# Fitting a minibinder to a DUF302 domain-containing protein

Our target was a DUF302 domain-containing protein from Burkholderiaceae: MTNVFFSAADCVTPTMTAQTDTAAAFPSSVVTLQSKYDFEATVSRLKAALAAHGVTLFADIDQSAAATKAGTSLRPTRLLLFGNPKAGTPVMEANPHAALELPLKAVVWEDSGSAVWVDYQDVTATLALDYKVDANQIAPLKLMPTLLSGALA

Our starting design was a minibinder of 64 residues: QEFFFLDADEEELEAFEPPLRAQAKKNLEAAGYDLSDPAEMEELFEIAVSVWRYEYRELREERQ

The two are predicted to dock like this:
């Protein structure tokens, strides 16, 4: 077990912080978009784009509200879970473990300067390399970054 | 600026928009959206069209 405590002077996450503060440290599977809309408009546009294109919204989780209920705080943060069962079911039939990677997810979040961001977890490489899912079953999922980008254009 | 065999010009893209709007309307209604206010309906269509136009640009750039 290597989960021992880090000292405060070392910053418990200097390795993680250093890795996440650089492009090489940030997971290449995460697509980050800056929105020109405010937080609620961004959430609304993403949900409308998904709905208009027949993508099912499975969950809309308000992480800031959850933080407040737990007695702490978090700047506006909204987790959206979405997908198309017609595309996702063959992936999970091919490898049931891949159900850990689905449904697809995006987070809308506001930074300390009030800029609004969308992070999308692009799981296509993970499904191919780690779950051995065939390229033809992954291909329908590759269009999602374009959908999200177009919703914010 | 360069046009390829598969590059649709703006006129071709505009011809496909009405069927795409009809499909978007069905999808939005199925998701529970209220489309009775024409201004709100047009705003939702603008979002759907923005996605389609972005997809079109992506396809043209991949052919470069």
């Amino acid at each position: 077990m290597t989960n021992v405590f880090f000292s405060a002077a070392d910053c418990v996450t200097p390795t993680m912080t250093a890795q996440t503060d650089t492009a090489a440290a940030f997971p290449s599977s995460v697509v980050t978009l800056q929105s020109k809309y405010d937080f609620e408009a961004t959430v609304s546009r993403l949900k409308a784009a998904l709905a208009a294109h027949g993508v099912t919204l499975f969950a809309d989780i308000d992480q800031s509200a959850a933080a407040t209920k737990a007695g702490t705080s978090l700047r506006p943060t909204r987790l959206l879970l979405f997908g198309n069962p017609k595309a996702g079911t063959p992936v999970m039939e091919a490898n049931p473990h891949a159900a850990l990677e689905l449904p697809l997810k995006a987070v809308v979040w506001e930074d300390s300067g009030s800029a609004v961001w969308v992070d999308y977890q692009d799981v296509t490489a993970t499904l191919a390399l780690d779950y051995k899912v065939d390229a033809n079953q992954i291909a329908p999922l590759k269009l999602m970054p374009t959908l999200l980008s177009g919703a914010l254009a | 600026q360069e046009f390829f065999f598969l590059d649709a010009d703006e006129e071709e893209l505009e011809a496909f928009e009405p069927p795409l709007r009809a499909q978007a309307k069905k999808n939005l209604e199925a998701a529970g959206y209220d489309l009775s206010d024409p201004a709100e309906m047009e705003e939702l269509f603008e979002i759907a069209v923005s996605v389609w136009r972005y997809e079109y640009r992506e396809l043209r750039e991949e052919r470069q």

The site had two largely helical stretches. One ran from the target's Arg45 to Gly54 and was rich in alanine; the other ran from Leu143 to Ala153. With so many small side chains, backbone lay within easy reach. The binder's first helix and the following loop met the first stretch, while its second helix spanned both.

All structures and outcomes here were computed, so take them as plausible predictions that no experiment has checked. Every substitution was in the binder, and each variant was built from, and compared with, the best so far, our working design.

## 1. Positions 46, 47 and 51

We began with histidine in place of Glu46, tyrosine in place of Ile47 and phenylalanine in place of Val51. On the target, Glu46 had formed a salt bridge with Arg45, Ile47 had touched Arg45 and Ala49, and Val51 had nestled among His53, Leu147, Gly150 and Ala151.

Carrying these substitutions, the binder was predicted to bind far worse than the starting design. No reliable pose emerged; perhaps the rings were too bulky, or the salt bridge was missed.

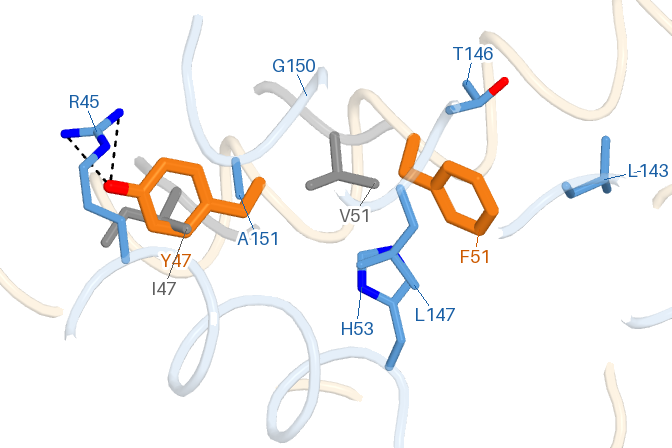
Phenylalanine for Val51 and tyrosine for Ile47 (old side chains gray, new orange), with target residues including Arg45, His53 and Leu147 in blue. These views use one predicted model apiece and draw its polar contacts as dashes; the text counts only contacts that most of the models share.

## 2. Positions 27, 33 and 55

Next came serine in place of Asn27, histidine in place of Tyr33 and serine in place of Glu55. Asn27 and Tyr33 had hydrogen-bonded to the target's backbone at Ala52 and Ala48, respectively, while Glu55 had rested on its Thr146.

For predicted binding, this set was strongly detrimental. The binder could not be placed with confidence, possibly because shorter side chains fell short of that backbone.

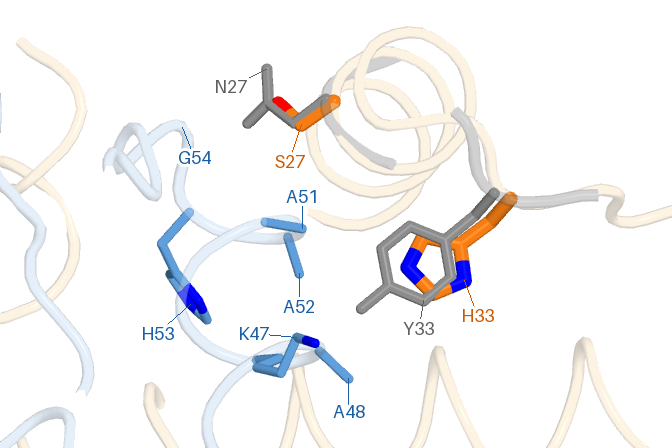
Serine for Asn27 and histidine for Tyr33, near the target's Ala48, Ala51 and Ala52.

## 3. Positions 28, 33 and 47

This variant had threonine in place of Leu28, isoleucine in place of Tyr33 and methionine in place of Ile47. Together, the originals had covered the target's Arg45 and neighbouring alanines.

By the model's account, the substitutions likely diminished binding greatly. The pose was uncertain, but isoleucine lacked tyrosine's hydrogen-bonding hydroxyl, which may have contributed.

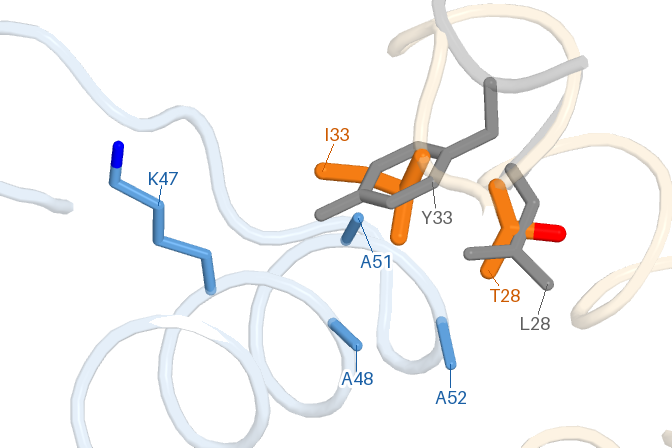
Isoleucine for Tyr33 and threonine for Leu28, beside the target's Ala48, Ala51 and Ala52.

## 4. Positions 2, 51 and 55

Then came alanine in place of Glu2, threonine in place of Val51 and methionine in place of Glu55. Glu2 had no lasting contact, Val51 had sat between the target's two stretches, and Glu55 had touched its Thr146.

The change helped predicted binding greatly, and this became the working design. Thr51 kept the target's His53, Leu147 and Gly150 but not Ala151, while Met55 reached both Thr146 and Leu147. The binder's Tyr54 gained the target's Ala153, although Ser50 lost a hydrogen bond to the target's Gly150 and Tyr33 lost its packing against the target's Ala48. Methionine plausibly suited the nonpolar leucine better than a charge did, but no substitution was tested alone.

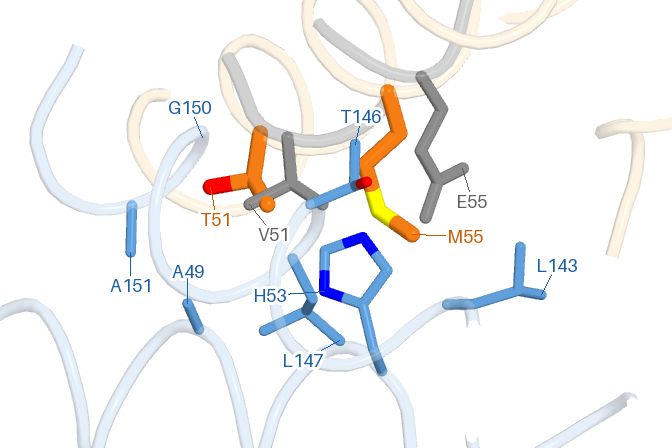
Threonine for Val51 and methionine for Glu55, with the target's His53, Thr146 and Leu147.

## 5. Positions 3, 27 and 51

Here we had glutamate in place of Phe3, serine in place of Asn27 and isoleucine in place of Thr51. On the target, Phe3 had grazed Leu143, Asn27 had bonded to Ala52, and Thr51 had met His53, Leu147 and Gly150.

Relative to the working design, these were predicted to be highly detrimental. No dependable pose formed; crowding at position 51 and a lost hydrogen bond were both possible causes.

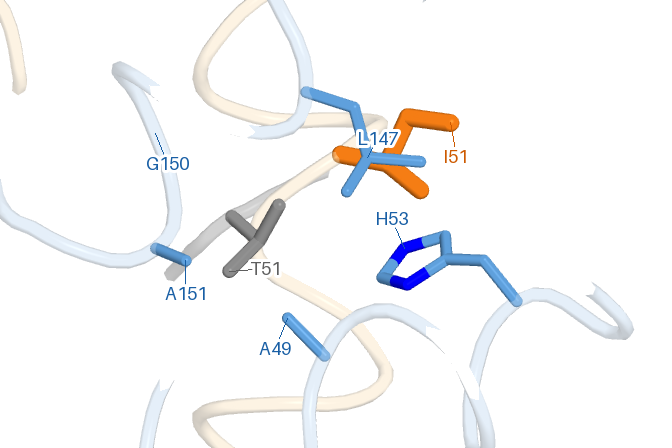
Isoleucine for Thr51, laid onto the earlier pose, among the target's His53, Leu147 and Gly150.

## 6. Positions 28, 47 and 48

The next variant put tyrosine in place of Leu28, methionine in place of Ile47 and glycine in place of the binder's Ala48. The first two had lain along the target's alanine-rich helix, and the third had made a backbone hydrogen bond to its His53.

Put simply, the binder was expected to stick much less tightly. Tyr28 gained a hydrogen bond to the target's Ala48 backbone, but Met47 lost the target's Ala49, Gly48 lost the His53 bond, and Thr51 left the target's Leu147. Glycine may have loosened the second helix.

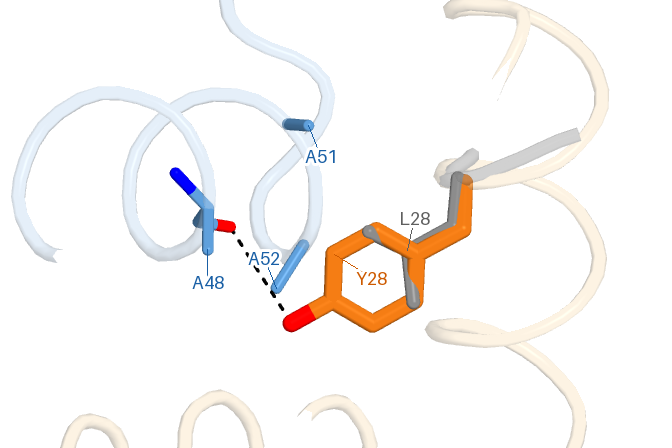
Tyrosine for Leu28 near the target's Ala48, Ala51 and Ala52, with the old binder laid onto the new pose.

## 7. Positions 2, 3 and 6

The opening loop received glutamate in place of Ala2, leucine in place of Phe3 and alanine in place of Leu6. Only Phe3 had brushed the target, at Leu143.

Carrying these, the binder was predicted to bind like the working design, which we kept. None made a lasting contact. Since glutamate returned without apparent cost, variant 4's gain probably came from position 51, 55 or both.

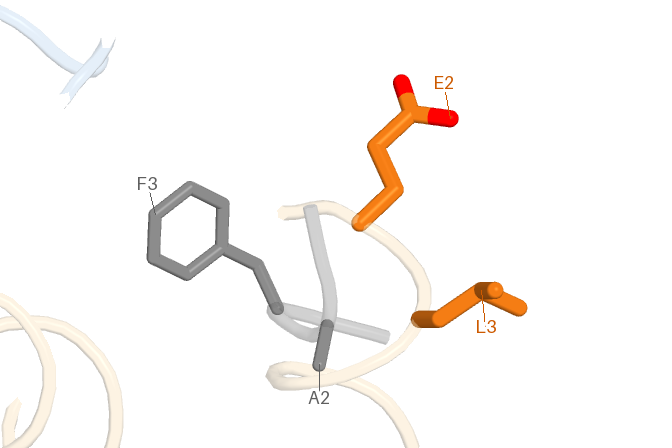
Leucine for Phe3 and glutamate for Ala2, with the old binder laid onto the new pose.

## 8. Positions 1, 50 and 55

Now came tyrosine in place of Gln1, valine in place of Ser50 and isoleucine in place of Met55. On the target, Gln1 had hydrogen-bonded to the His53 backbone, Ser50 had skimmed Arg45, and Met55 had covered Thr146 and Leu147.

For modelled binding, this was detrimental. Tyr1 lost the bond, Val50 made only glancing contacts, and both Ile55 and Tyr54 let go of the target's Thr146. Branched isoleucine may have lacked methionine's reach.

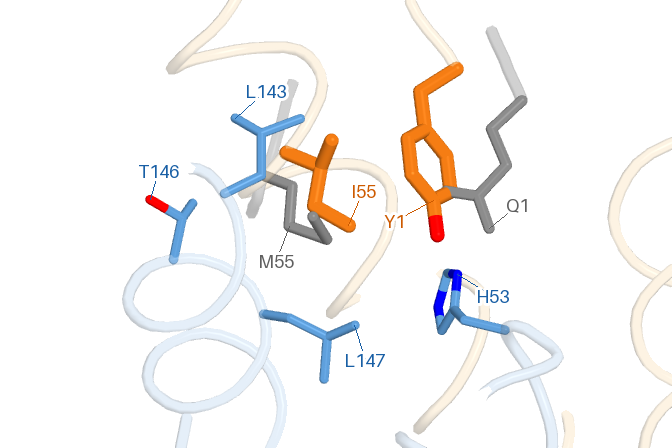
Isoleucine for Met55 and tyrosine for Gln1, with the target's His53, Thr146 and Leu147.

## 9. Positions 1, 50 and 55 again

Starting from those same contacts, we had lysine in place of Gln1, tyrosine in place of Ser50 and phenylalanine in place of Met55.

According to the model, this likely diminished binding sharply. Tyr50 reached the target's Ala153, Phe55 traded its Leu147 for Leu143, and the binder's Tyr33 and Trp52 gained packing, but Lys1 held nothing. Extra packing apparently could not repay the losses.

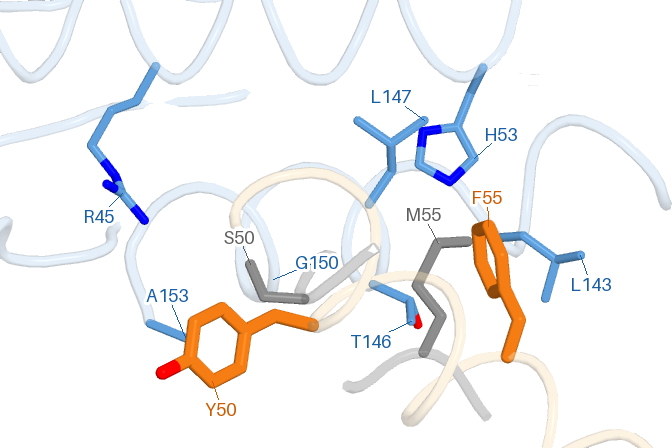
Phenylalanine for Met55 and tyrosine for Ser50, with the target's Leu143, Leu147 and Ala153.

## 10. Positions 23, 27 and 54

This variant carried glutamate in place of Gln23, serine in place of Asn27 and histidine in place of Tyr54. Gln23 had grazed the target's Ala52, Asn27 had bonded to it, and Tyr54 had spread over the target's Thr146, Ser149, Gly150 and Ala153.

The change hurt predicted binding. His54 gained a hydrogen bond to Ser149 but lost Ala153, Ser27 lost its backbone bond, and Glu23 made no lasting contact. Those losses seemingly prevailed, even though Thr51 picked up the target's Ala49.

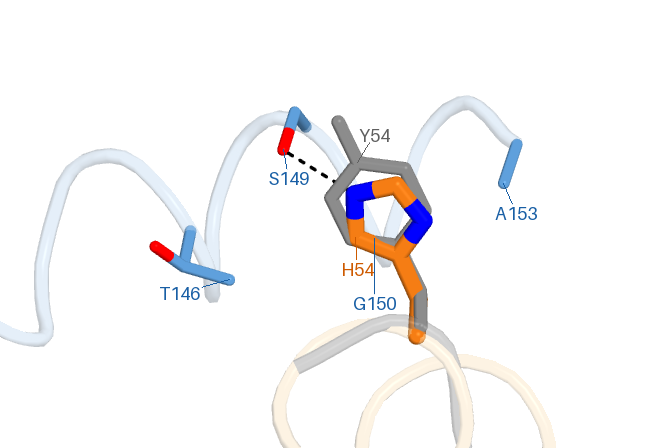
Histidine for Tyr54 near the target's Thr146, Ser149 and Ala153, with the old binder laid onto the new pose.

## 11. Positions 27, 33 and 58

Next were tryptophan in place of Asn27, arginine in place of Tyr33 and leucine in place of Glu58. The first two had bonded to the target's backbone, and Glu58 had leaned on its Thr146.

Against the working design, this was predicted to be severely detrimental. The pose was unresolved, so disruption of those backbone bonds remained only a reasonable guess.

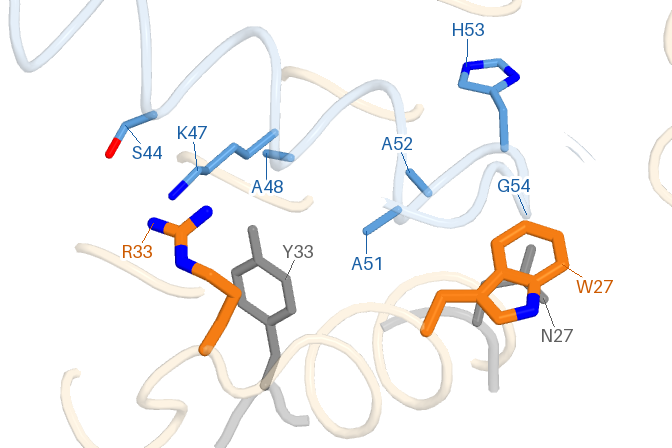
Tryptophan for Asn27 and arginine for Tyr33, near the target's Lys47, Ala48 and Ala52.

## 12. Positions 52, 54 and 55

The second helix took asparagine in place of Trp52, tryptophan in place of Tyr54 and leucine in place of Met55. Trp52 had brushed the target's His53, while the other two had covered its second stretch, sharing Thr146.

In short, the binder was expected to stick far less tightly. Asn52 and Leu55 kept the earlier contacts, and Glu46 gained a salt bridge to the target's Arg45, while Trp54 lost Thr146. These contacts hardly explained so large a drop.

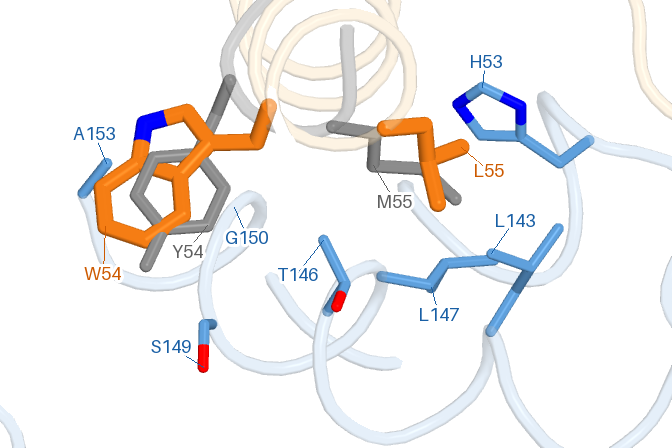
Tryptophan for Tyr54 and leucine for Met55, against the target's Thr146, Leu147 and Gly150.

## 13. Positions 27, 47 and 55

Then we had tyrosine in place of Asn27, glutamate in place of Ile47 and serine in place of Met55. On the target, Asn27 had held Ala52 and Gly54; Ile47 had met Arg45, Ala48 and Ala49; and Met55 had covered Thr146 and Leu147.

With these, the binder was predicted to bind far worse. It found no trustworthy pose, perhaps because polar side chains now faced largely nonpolar surface.

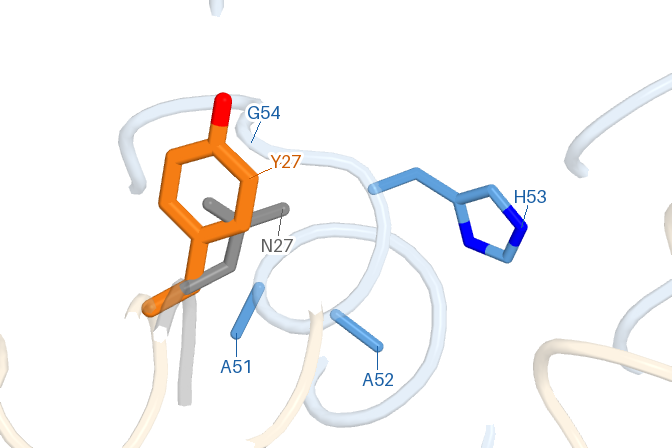
Tyrosine for Asn27, laid onto the earlier pose, beside the target's Ala52 and Gly54.

## 14. Positions 9, 16 and 45

This variant had threonine in place of Asp9, glutamine in place of Phe16 and leucine in place of Phe45. None had consistently touched the target.

For computed binding, the set was beneficial, and all three entered the working design. The new residues made no lasting contacts either, so the interface offered no explanation; an effect on the binder's own fold was possible.

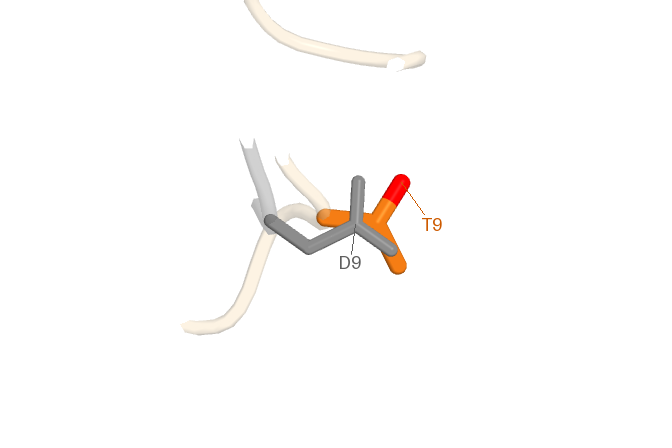
Threonine for Asp9, with no target residue close enough to draw.

## 15. Positions 29 and 50

Next came arginine in place of Glu29 and glycine in place of Ser50, neither of which had a persistent target contact at this stage.

From what the model said, the pair likely had no effect on binding, and the working design stood. Both positions stayed disengaged, which probably explained the tolerance.

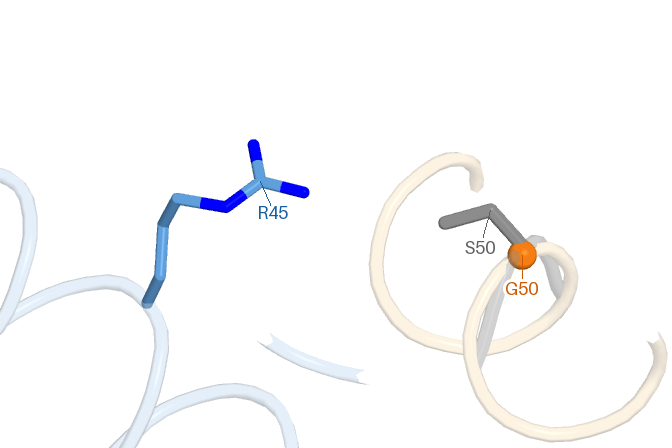
Glycine for Ser50, near the target's Arg45.

## 16. Positions 8 and 24

Here we had methionine in place of Ala8 and tyrosine in place of Ala24. Ala8 had no regular partner, and Ala24 had only just reached the target's Ala52.

The change helped predicted binding, and both were carried forward. Met8 stayed free, while Tyr24 lay against the target's Ala52 and His53. The ring plausibly filled unused space, outweighing the contacts that Asn27 and Ile47 lost with the target's Gly54 and Ala49.

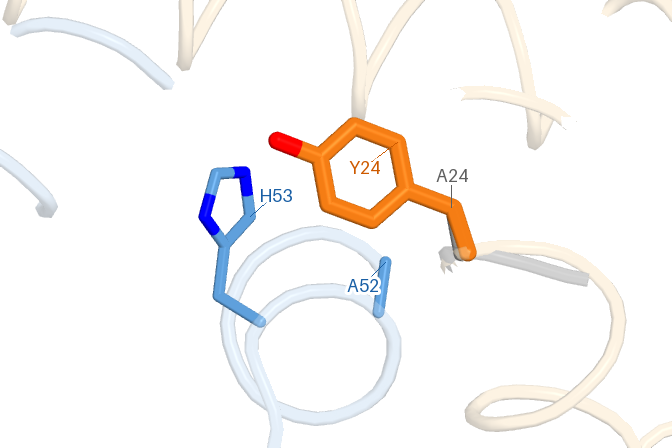
Tyrosine for Ala24, with the target's Ala52 and His53.

## 17. Positions 27 and 44

This variant put tyrosine in place of Asn27, which had bonded to the target's Ala52 backbone, and valine in place of Leu44, which had grazed the target's Ala48.

Relative to the working design, the pair was predicted to be strongly detrimental. Val44 made the same light contact, and Tyr27 touched Ala52 without bonding. Although Tyr33 and Thr51 gained packing, the binder's Ala48 lost its bond to the target's His53. Packing seemed a poor replacement for hydrogen bonds here.

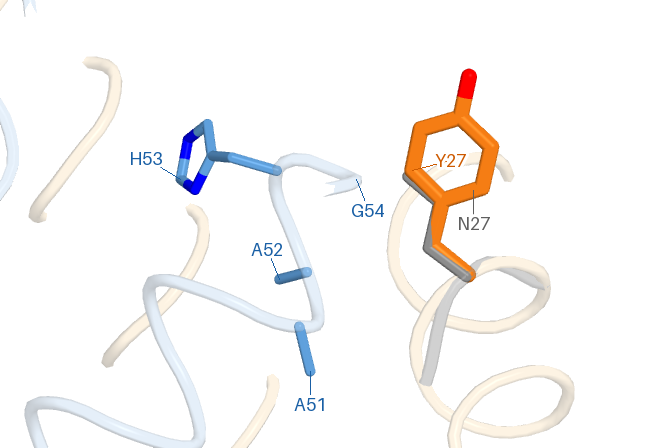
Tyrosine for Asn27, with the target's Ala52, His53 and Gly54.

## 18. Positions 7 and 24

Then came methionine in place of Asp7, which had no lasting contact, and alanine in place of Tyr24, which had covered the target's Ala52 and His53.

Put simply, the binder was expected to stick less tightly. Met7 held nothing and Ala24 merely brushed Ala52, although Ile47 regained the target's Ala49. The missing ring was the likelier cause.

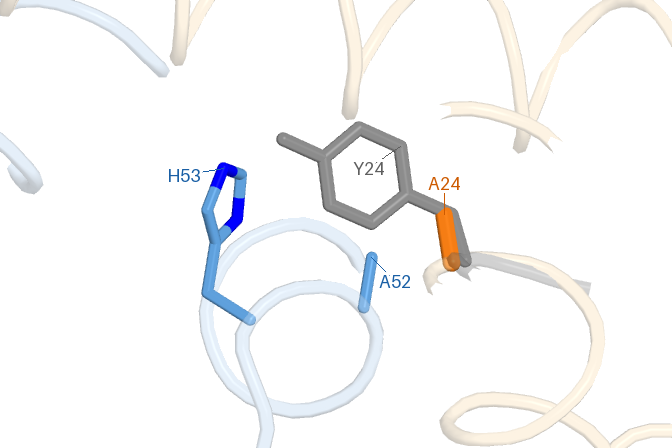
Alanine for Tyr24, beside the target's Ala52 and His53.

## 19. Positions 10, 20 and 24

Here we had arginine in place of Glu10, phenylalanine in place of Leu20 and, again, alanine in place of Tyr24. Only Tyr24 had engaged the target, at Ala52 and His53.

Carrying these, the binder was predicted to bind worse. Phe20 reached His53 and Ile47 regained the target's Ala49, but the pose shifted and the binder's Ala48 lost its hydrogen bond. A ring at position 20 apparently could not stand in for one at 24.

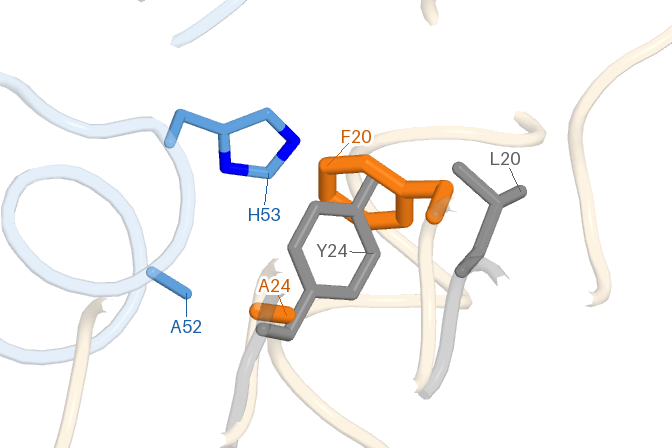
Alanine for Tyr24 and phenylalanine for Leu20, with the target's Ala52 and His53.

## What this target wanted

The best design was variant 16, which included the substitutions of variants 4 and 14 and was predicted to bind far better than the start: QAFFFLDMTEEELEAQEPPLRAQYKKNLEAAGYDLSDPAEMEELLEIAVSTWRYMYRELREERQ

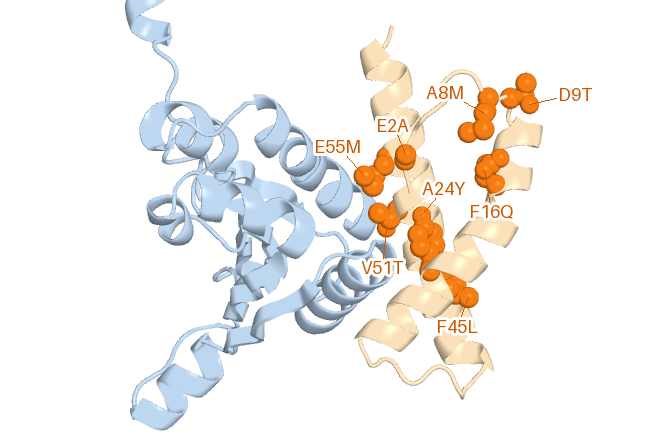
The final complex, with the target pale blue, the binder pale orange and side chains that differ from the start as orange spheres.

So what should you take away, remembering that substitutions always came in groups? Along the target's alanine-rich stretch, the predictions favored hydrogen bonds involving backbone: Asn27 to the target's Ala52, Tyr33 to the target's Ala48, and the binder's own Ala48 backbone to the target's His53. Around these, they favored an aromatic ring at position 24, with nonpolar Leu28 and Ile47.

Toward the other stretch, they favored a compact threonine at 51, tyrosine at 54 lying across the target's Thr146 to Ala153, and flexible, nonpolar methionine at 55 over its Thr146 and Leu147. The binder's Glu58 and Leu59 completed that edge, against the target's Thr146 and Leu143.

The predictions argued against replacing Asn27 or Tyr33, enlarging residue 51, shrinking Tyr24, or giving up those hydrogen bonds for extra packing.